The starting design was a 122-residue nanobody against the rod shape-determining protein MreB from Alteromonadales, possibly represented by a single domain.

Target sequence: MLKWIQKKFAPVLYVQIWEDKLKVTDIKTKQTYEDVPLLALQSTKSGKKVIAAIGKEANELTSPDIQVINPFSHPRLLFSDFHVGEKILQHAFSTFYKGKFLKLTPKTVIHPMEKTEGGLL

Starting nanobody: QVQLVESGGGLVQAGGSLRLSCAASGSIFRILPEGWYRQAPGKQRELVAVILDDGWRHYADSVEGRSTISSDNAKNTVYLQLSSLKPEDTAVYYCNALIQESRDSGDDDDYWGQGTQVTVSS

In silico complex, binder last:
Amino acid sequence: MLKWIQKKFAPVLYVQIWEDKLKVTDIKTKQTYEDVPLLALQSTKSGKKVIAAIGKEANELTSPDIQVINPFSHPRLLFSDFHVGEKILQHAFSTFYKGKFLKLTPKTVIHPMEKTEGGLL
Amino acid sequence: QVQLVESGGGLVQAGGSLRLSCAASGSIFRILPEGWYRQAPGKQRELVAVILDDGWRHYADSVEGRSTISSDNAKNTVYLQLSSLKPEDTAVYYCNALIQESRDSGDDDDYWGQGTQVTVSS
């Protein structure tokens, strides 16, 4: 039953990654998410880091207690910070669950648009 | 300039079959996911069938068992075979492809055909 529901209702997400752009397309609906792949971490007084912004809004933060990370900027690796990359992808995917009762694991296909020559990805 | 051109629509009696074709032309480096969508009057556009670049296929429930999507990469053409057609299949059918026009990361636009009418009479 869950496999039947998963196949029938889970979104199919096509993910395109550039150094400076992340685009996610729901193949069933053609709804898209497109933003810069930036995550802003804000240091608290206790030394903990919390997410302050994701996407282009992260680029607008210029406080000394804020670190902006692009996990896709490494010249030879698809992502240089797996945890930050995962958070950015989870944020993008969340836009496809709005208004849905059951949050199914999507089928995803990831296509790097750069760094594909010479098998560096 | 990339263009998608659909053909094969028309009027058919219930129980009949149609084969829709979508030919892509222009500056094409790589064709990514390709699919067929349809829109009946007063309804939202819905997926009919999609084929991914790894060969994985997905069909809407309403046409599963009655449809086959296939591709001919040598001709840059995607086909949708519809059989056991019902009046509920009446709609405009649109071809869609996500096409990379050059090897460099420039153009990755979503392309749509102009649509082809399928009308199923009872």

Both chains are numbered sequentially, without an antibody numbering scheme. All structures and effects on binding were computed, and none was tested experimentally.

The nanobody sat against the target's strands and adjoining loops. Its CDR1 residues Leu32 and Pro33 lay on target Tyr14, CDR2 covered Val12, Ile27, Lys28 and Lys107, and CDR3 reached Trp18. Binder Tyr37, Asn96, Asp110 and Trp112 gathered around target Lys30, while framework Asp61 and Glu64 paired with the target's helical Lys8 and Lys7.

## Trial 1: positions 32 and 110

With Leu32 to Phe and Asp110 to Pro, the predicted binding outlook was strongly negative. Leu32 had rested on target Tyr14 and His111, and Asp110 had formed a salt bridge with target Lys30. The variant could not be placed reliably. Proline removes the charge and constrains the backbone, but either substitution could have contributed.

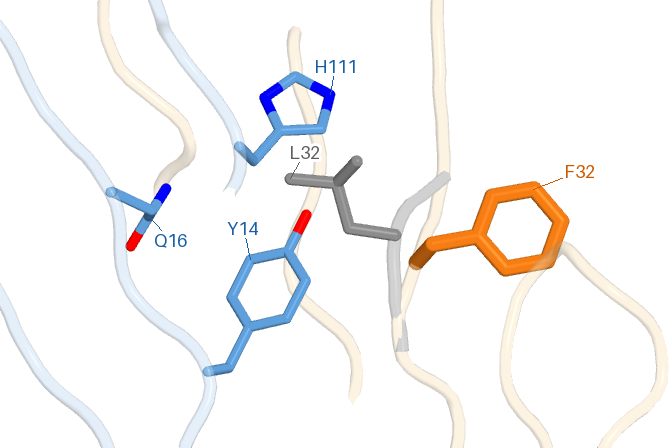
Leu32 to Phe, overlaid on the earlier pose near target Tyr14, Gln16 and His111, with the old side chain gray, the new one orange and target residues blue. Each close-up shows one of several predicted models, with close polar atoms joined by dashes; some don't hold up in repeat predictions, and the text doesn't count them.

## Trial 2: positions 30 and 110

Under Arg30 to Lys and Asp110 to Ala, predicted affinity went down. Binder Arg30 had only grazed target His111, whereas alanine at 110 could not pair with target Lys30. The missing charge was a plausible cause, although the substitutions were not separated and no dependable pose emerged.

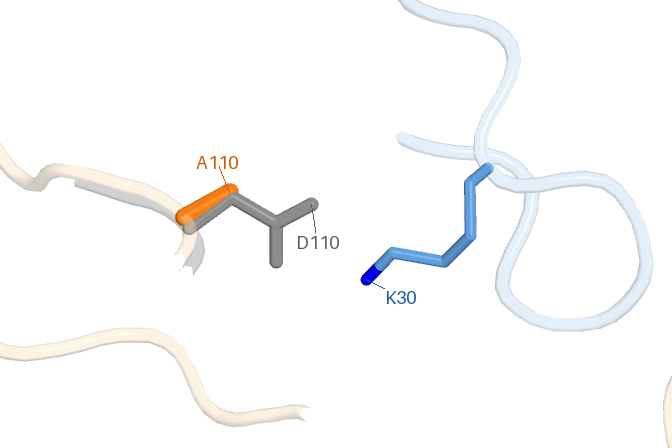
Asp110 to Ala, overlaid on the earlier pose beside target Lys30.

## Trial 3: position 110

Asp110 to Asn was tested alone, and modeled binding worsened. The variant's placement was again uncertain. Asparagine keeps roughly the shape of aspartate without its charge, which suggested that target Lys30 needed an acidic partner here.

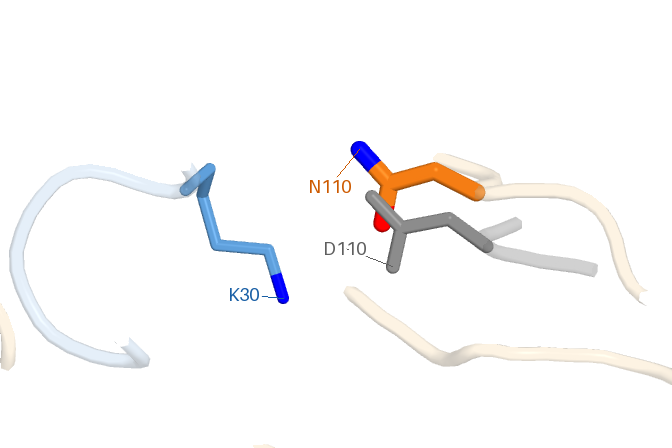
Asp110 to Asn beside target Lys30.

## Trial 4: positions 32 and 108

For Leu32 to Tyr and Asp108 to Val, the computed outlook was neutral. Tyr32 kept the contact with target His111 but left Tyr14. Position 108 exchanged packing on target Trp18 for packing on Met113 and a backbone hydrogen bond to Gln16. Gains and losses may have canceled, and the starting design remained the running best.

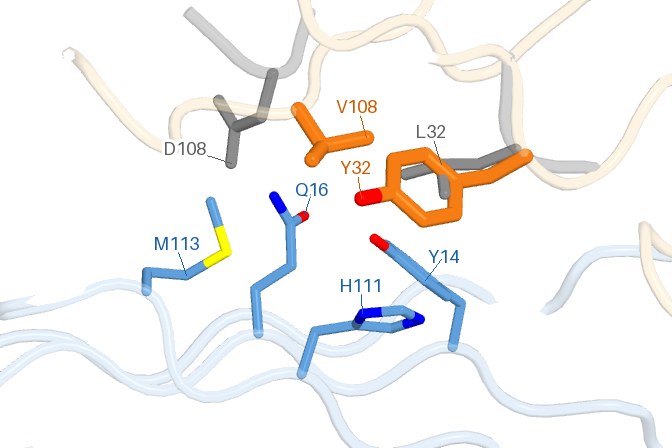
Leu32 to Tyr and Asp108 to Val near target Tyr14, Gln16, His111 and Met113, with the old binder overlaid on the new pose.

## Trial 5: position 52

Under Leu52 to Tyr, expected affinity fell. This CDR2 leucine had made only glancing contact with target Lys107 and Val109. Tyrosine's hydroxyl may have been poorly accommodated, but without a credible pose the contacts offered no explanation.

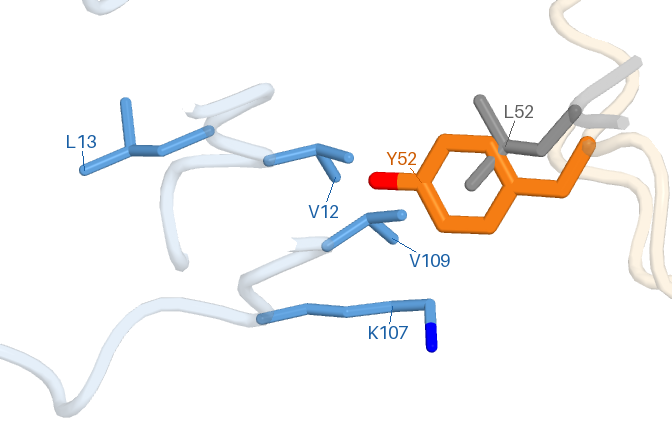
Leu52 to Tyr, overlaid on the earlier pose near target Val12, Leu13, Lys107 and Val109.

## Trial 6: position 33

The next substitution was Pro33 to Gly, and predicted binding weakened. Proline had lain against the ring of target Tyr14, and the variant found no well-defined position. Glycine presumably left that ring without a nonpolar side chain to rest on.

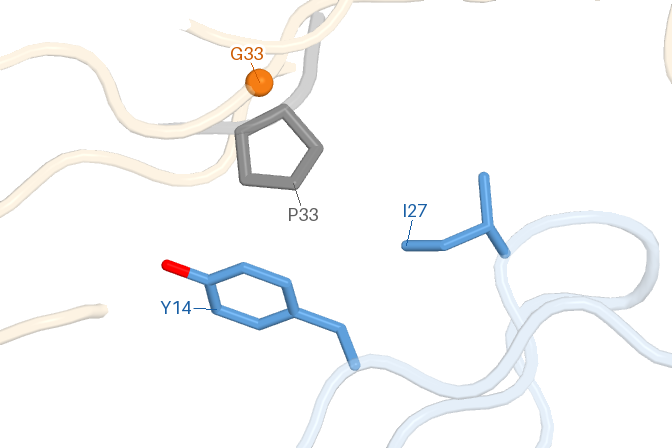
Pro33 to Gly, overlaid on the earlier pose near target Tyr14 and Ile27.

## Trial 7: position 106

For Gly106 to Arg, the predicted outlook was positive. The CDR3 glycine had made no lasting contact, whereas arginine formed salt bridges with target Asp20 and Glu114. Its long, positively charged side chain appeared well suited to these acidic loop residues. The variant became the running best.

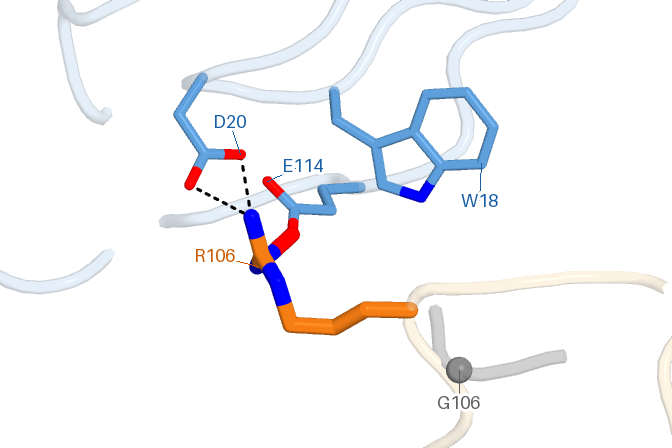
Gly106 to Arg near target Trp18, Asp20 and Glu114.

## Trial 8: position 96

Under Asn96 to Gly, modeled affinity dropped sharply. Asparagine had hydrogen-bonded to target Lys30, and the variant had no trustworthy pose. Losing that polar partner probably mattered, although glycine could also have loosened the base of CDR3.

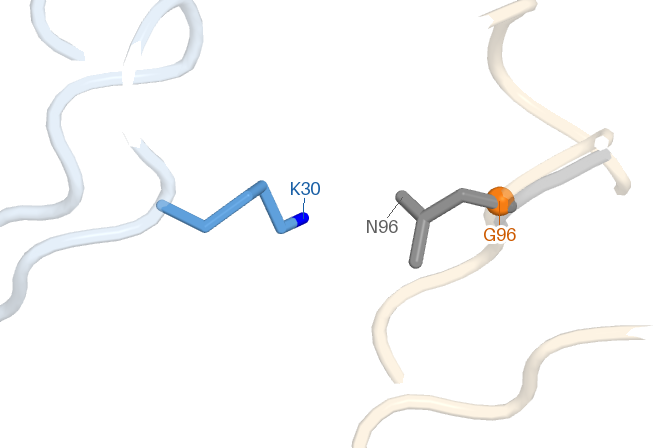
Asn96 to Gly, overlaid on the earlier pose beside target Lys30.

## Trial 9: positions 32 and 52

Leu32 to Asp and Leu52 to Trp were made together, and predicted binding improved. Leu32 had packed on target His111, while Asp32 merely brushed it and Tyr14. At position 52, contact extended from target Val109 to Tyr14 and Ile27 as well.

The broad indole ring suited this largely nonpolar surface, which argued against size alone as tyrosine's earlier problem. Neither substitution was isolated, however, and both entered the running best.

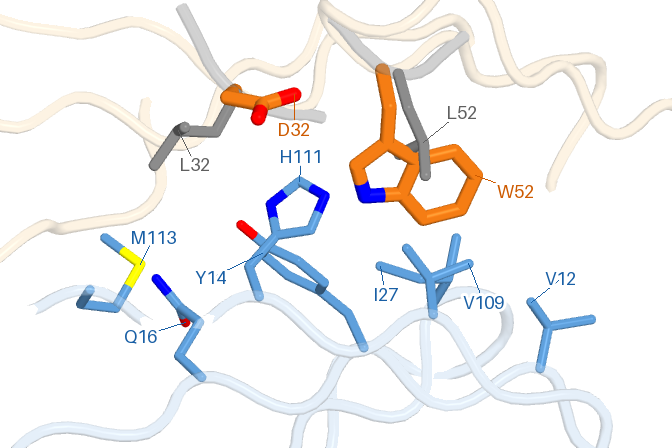
Leu52 to Trp and Leu32 to Asp near target Val12, Tyr14, Gln16, Ile27, Val109, His111 and Met113.

## Trial 10: positions 52 and 106

With Trp52 to Leu and Arg106 to Tyr, the computed outlook was strongly negative. Trp52 had spanned target Tyr14, Ile27 and Val109, and Arg106 had lain on Trp18 while pairing with Asp20 and Glu114. The variant gave up both nonpolar bulk and positive charge and could not be positioned with confidence, leaving the share of each unknown.

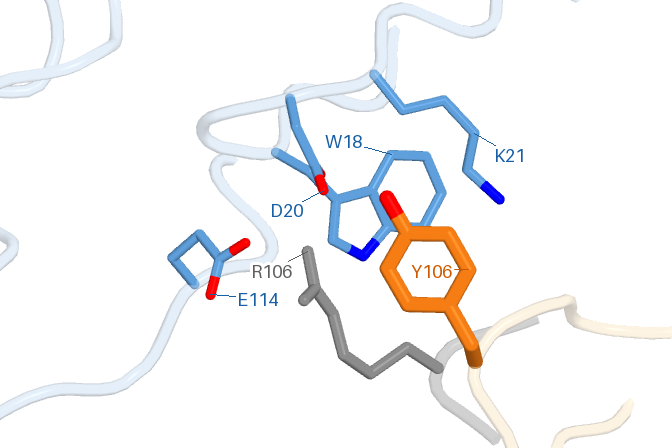
Arg106 to Tyr, overlaid on the earlier pose near target Trp18, Asp20, Lys21 and Glu114.

## Trial 11: positions 33 and 54

Under Pro33 to Leu and Asp54 to Asn, predicted affinity went up. Leucine preserved the packing on target Tyr14, suggesting that position 33 needed a nonpolar side chain rather than proline specifically. Asn54 settled against target Leu120, where the charged aspartate had made no steady contact.

Elsewhere, binder Asp32 packed on Tyr14, binder His58 replaced Val50 in packing on Ile27, and binder Asp107 gained a salt bridge with Lys23. The benefit could not be assigned to one substitution, and both were carried forward.

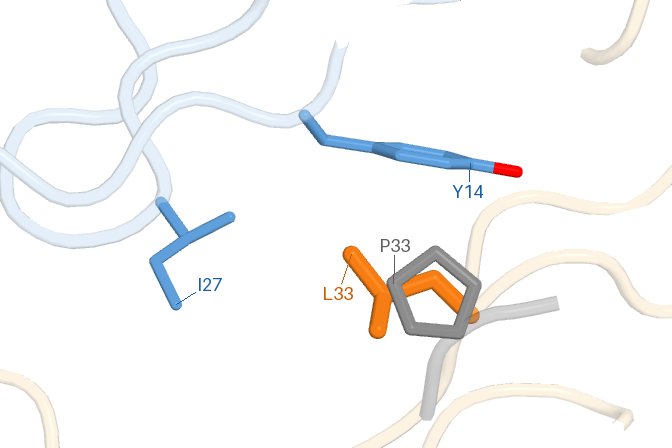
Pro33 to Leu near target Tyr14 and Ile27.

## Trial 12: position 50

Val50 to Ala was examined singly, and modeled binding held steady. Both side chains only skimmed target Ile27, so position 50 seemed to contribute little. Binder His58 lost its packing on Ile27 and binder Glu64 its salt bridge with Lys7, without evident cost. The running best kept valine.

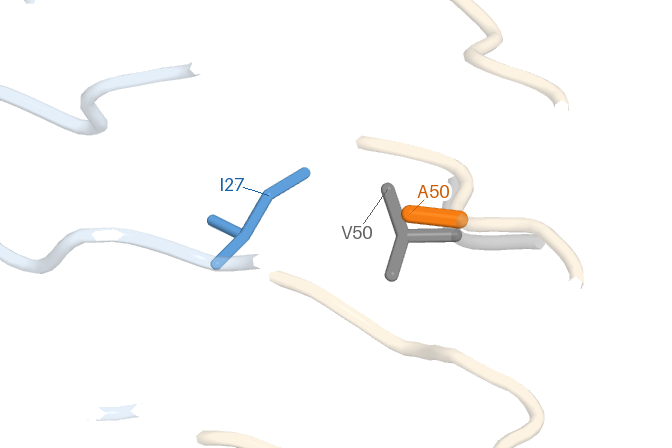
Val50 to Ala beside target Ile27.

## Trial 13: positions 32 and 98

For Asp32 to Ile and Leu98 to Val, the predicted outlook was negative. Ile32 stayed on target Tyr14 and added His111, but the shorter Val98 left Tyr14 and only grazed Lys30. Binder Val50 regained packing on Ile27, while binder Asp107 lost Trp18 and its salt bridge with Lys23. Shortening position 98 may have unsettled CDR3, though its effect was not isolated.

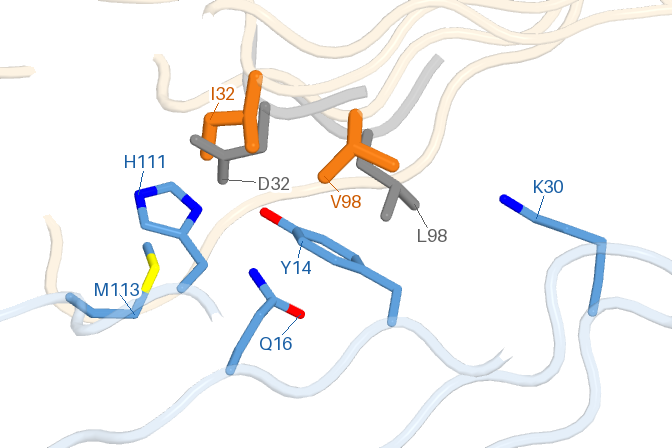
Asp32 to Ile and Leu98 to Val near target Tyr14, Gln16, Lys30, His111 and Met113.

## Trial 14: position 106

Under Arg106 to Tyr alone, computed affinity fell steeply. The backbone hydrogen bond to target Trp18 survived, but the salt bridges with Asp20 and Glu114 did not. Binder Asp32 and His58 also slipped off target Tyr14 and Val12, respectively. Together with the gain over glycine, this pointed to charge as arginine's main contribution.

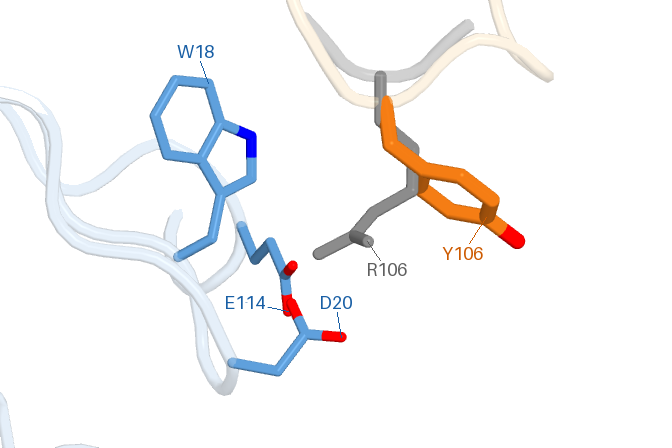
Arg106 to Tyr near target Trp18, Asp20 and Glu114.

## Trial 15: positions 96 and 107

Asn96 to His was combined with Asp107 to Trp, and predicted binding worsened. His96 kept the hydrogen bond to target Lys30 and added packing there. Trp107 still lay on target Trp18 and Lys21 and removed a repulsion from Glu34, but forfeited salt bridges with Lys21 and Lys23. The binder's Asp32 also left Tyr14, and its Glu64 left Lys7. The lost charge pairs were a likely cause, although histidine could not be excluded.

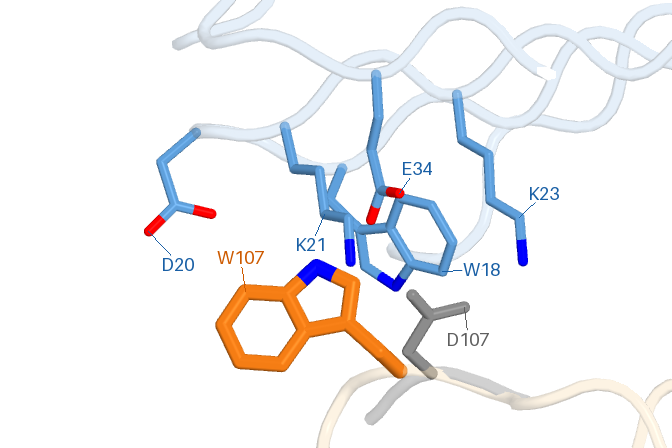
Asp107 to Trp near target Trp18, Asp20, Lys21, Lys23 and Glu34.

## The final design and the target's preferences

The best design overall came from trial 11 and carried Leu32 to Asp, Pro33 to Leu, Leu52 to Trp, Asp54 to Asn and Gly106 to Arg. It was predicted to bind far better than the starting nanobody, with a confidently modeled interface.

Final nanobody: QVQLVESGGGLVQAGGSLRLSCAASGSIFRIDLEGWYRQAPGKQRELVAVIWDNGWRHYADSVEGRSTISSDNAKNTVYLQLSSLKPEDTAVYYCNALIQESRDSRDDDDYWGQGTQVTVSS

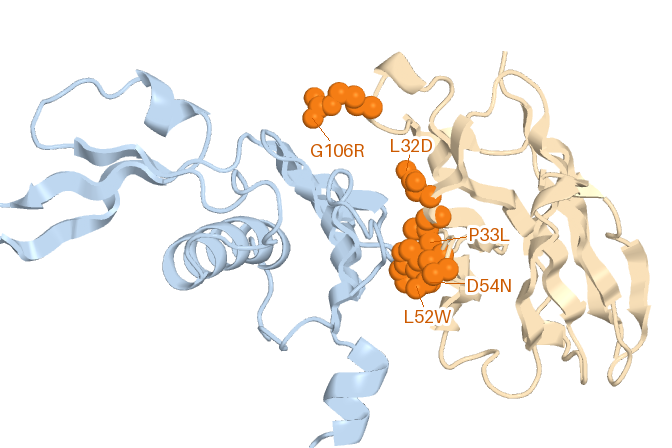
The whole final complex, with the target pale blue, the binder pale orange and side chains that differ from the start as orange spheres.

The predictions favored nonpolar packing supported by matched charges. Single substitutions gave the clearest support to binder Arg106 facing target Asp20 and Glu114, and to an acid at 110 and a hydrogen-bonding side chain at 96 facing target Lys30. Combined substitutions suggested keeping binder Leu33 and Leu98 on target Tyr14, Trp52 across Tyr14, Ile27 and Val109, neutral Asn54 by Leu120, and Asp107 beside Lys21 and Lys23. Position 50 tolerated a smaller residue, and position 32 showed no clear need for a hydrophobic one.

The predictions disfavored glycine at 33 or 96, tyrosine at 52, and neutral replacements at 106 or 110, even when the shape or a backbone hydrogen bond was preserved.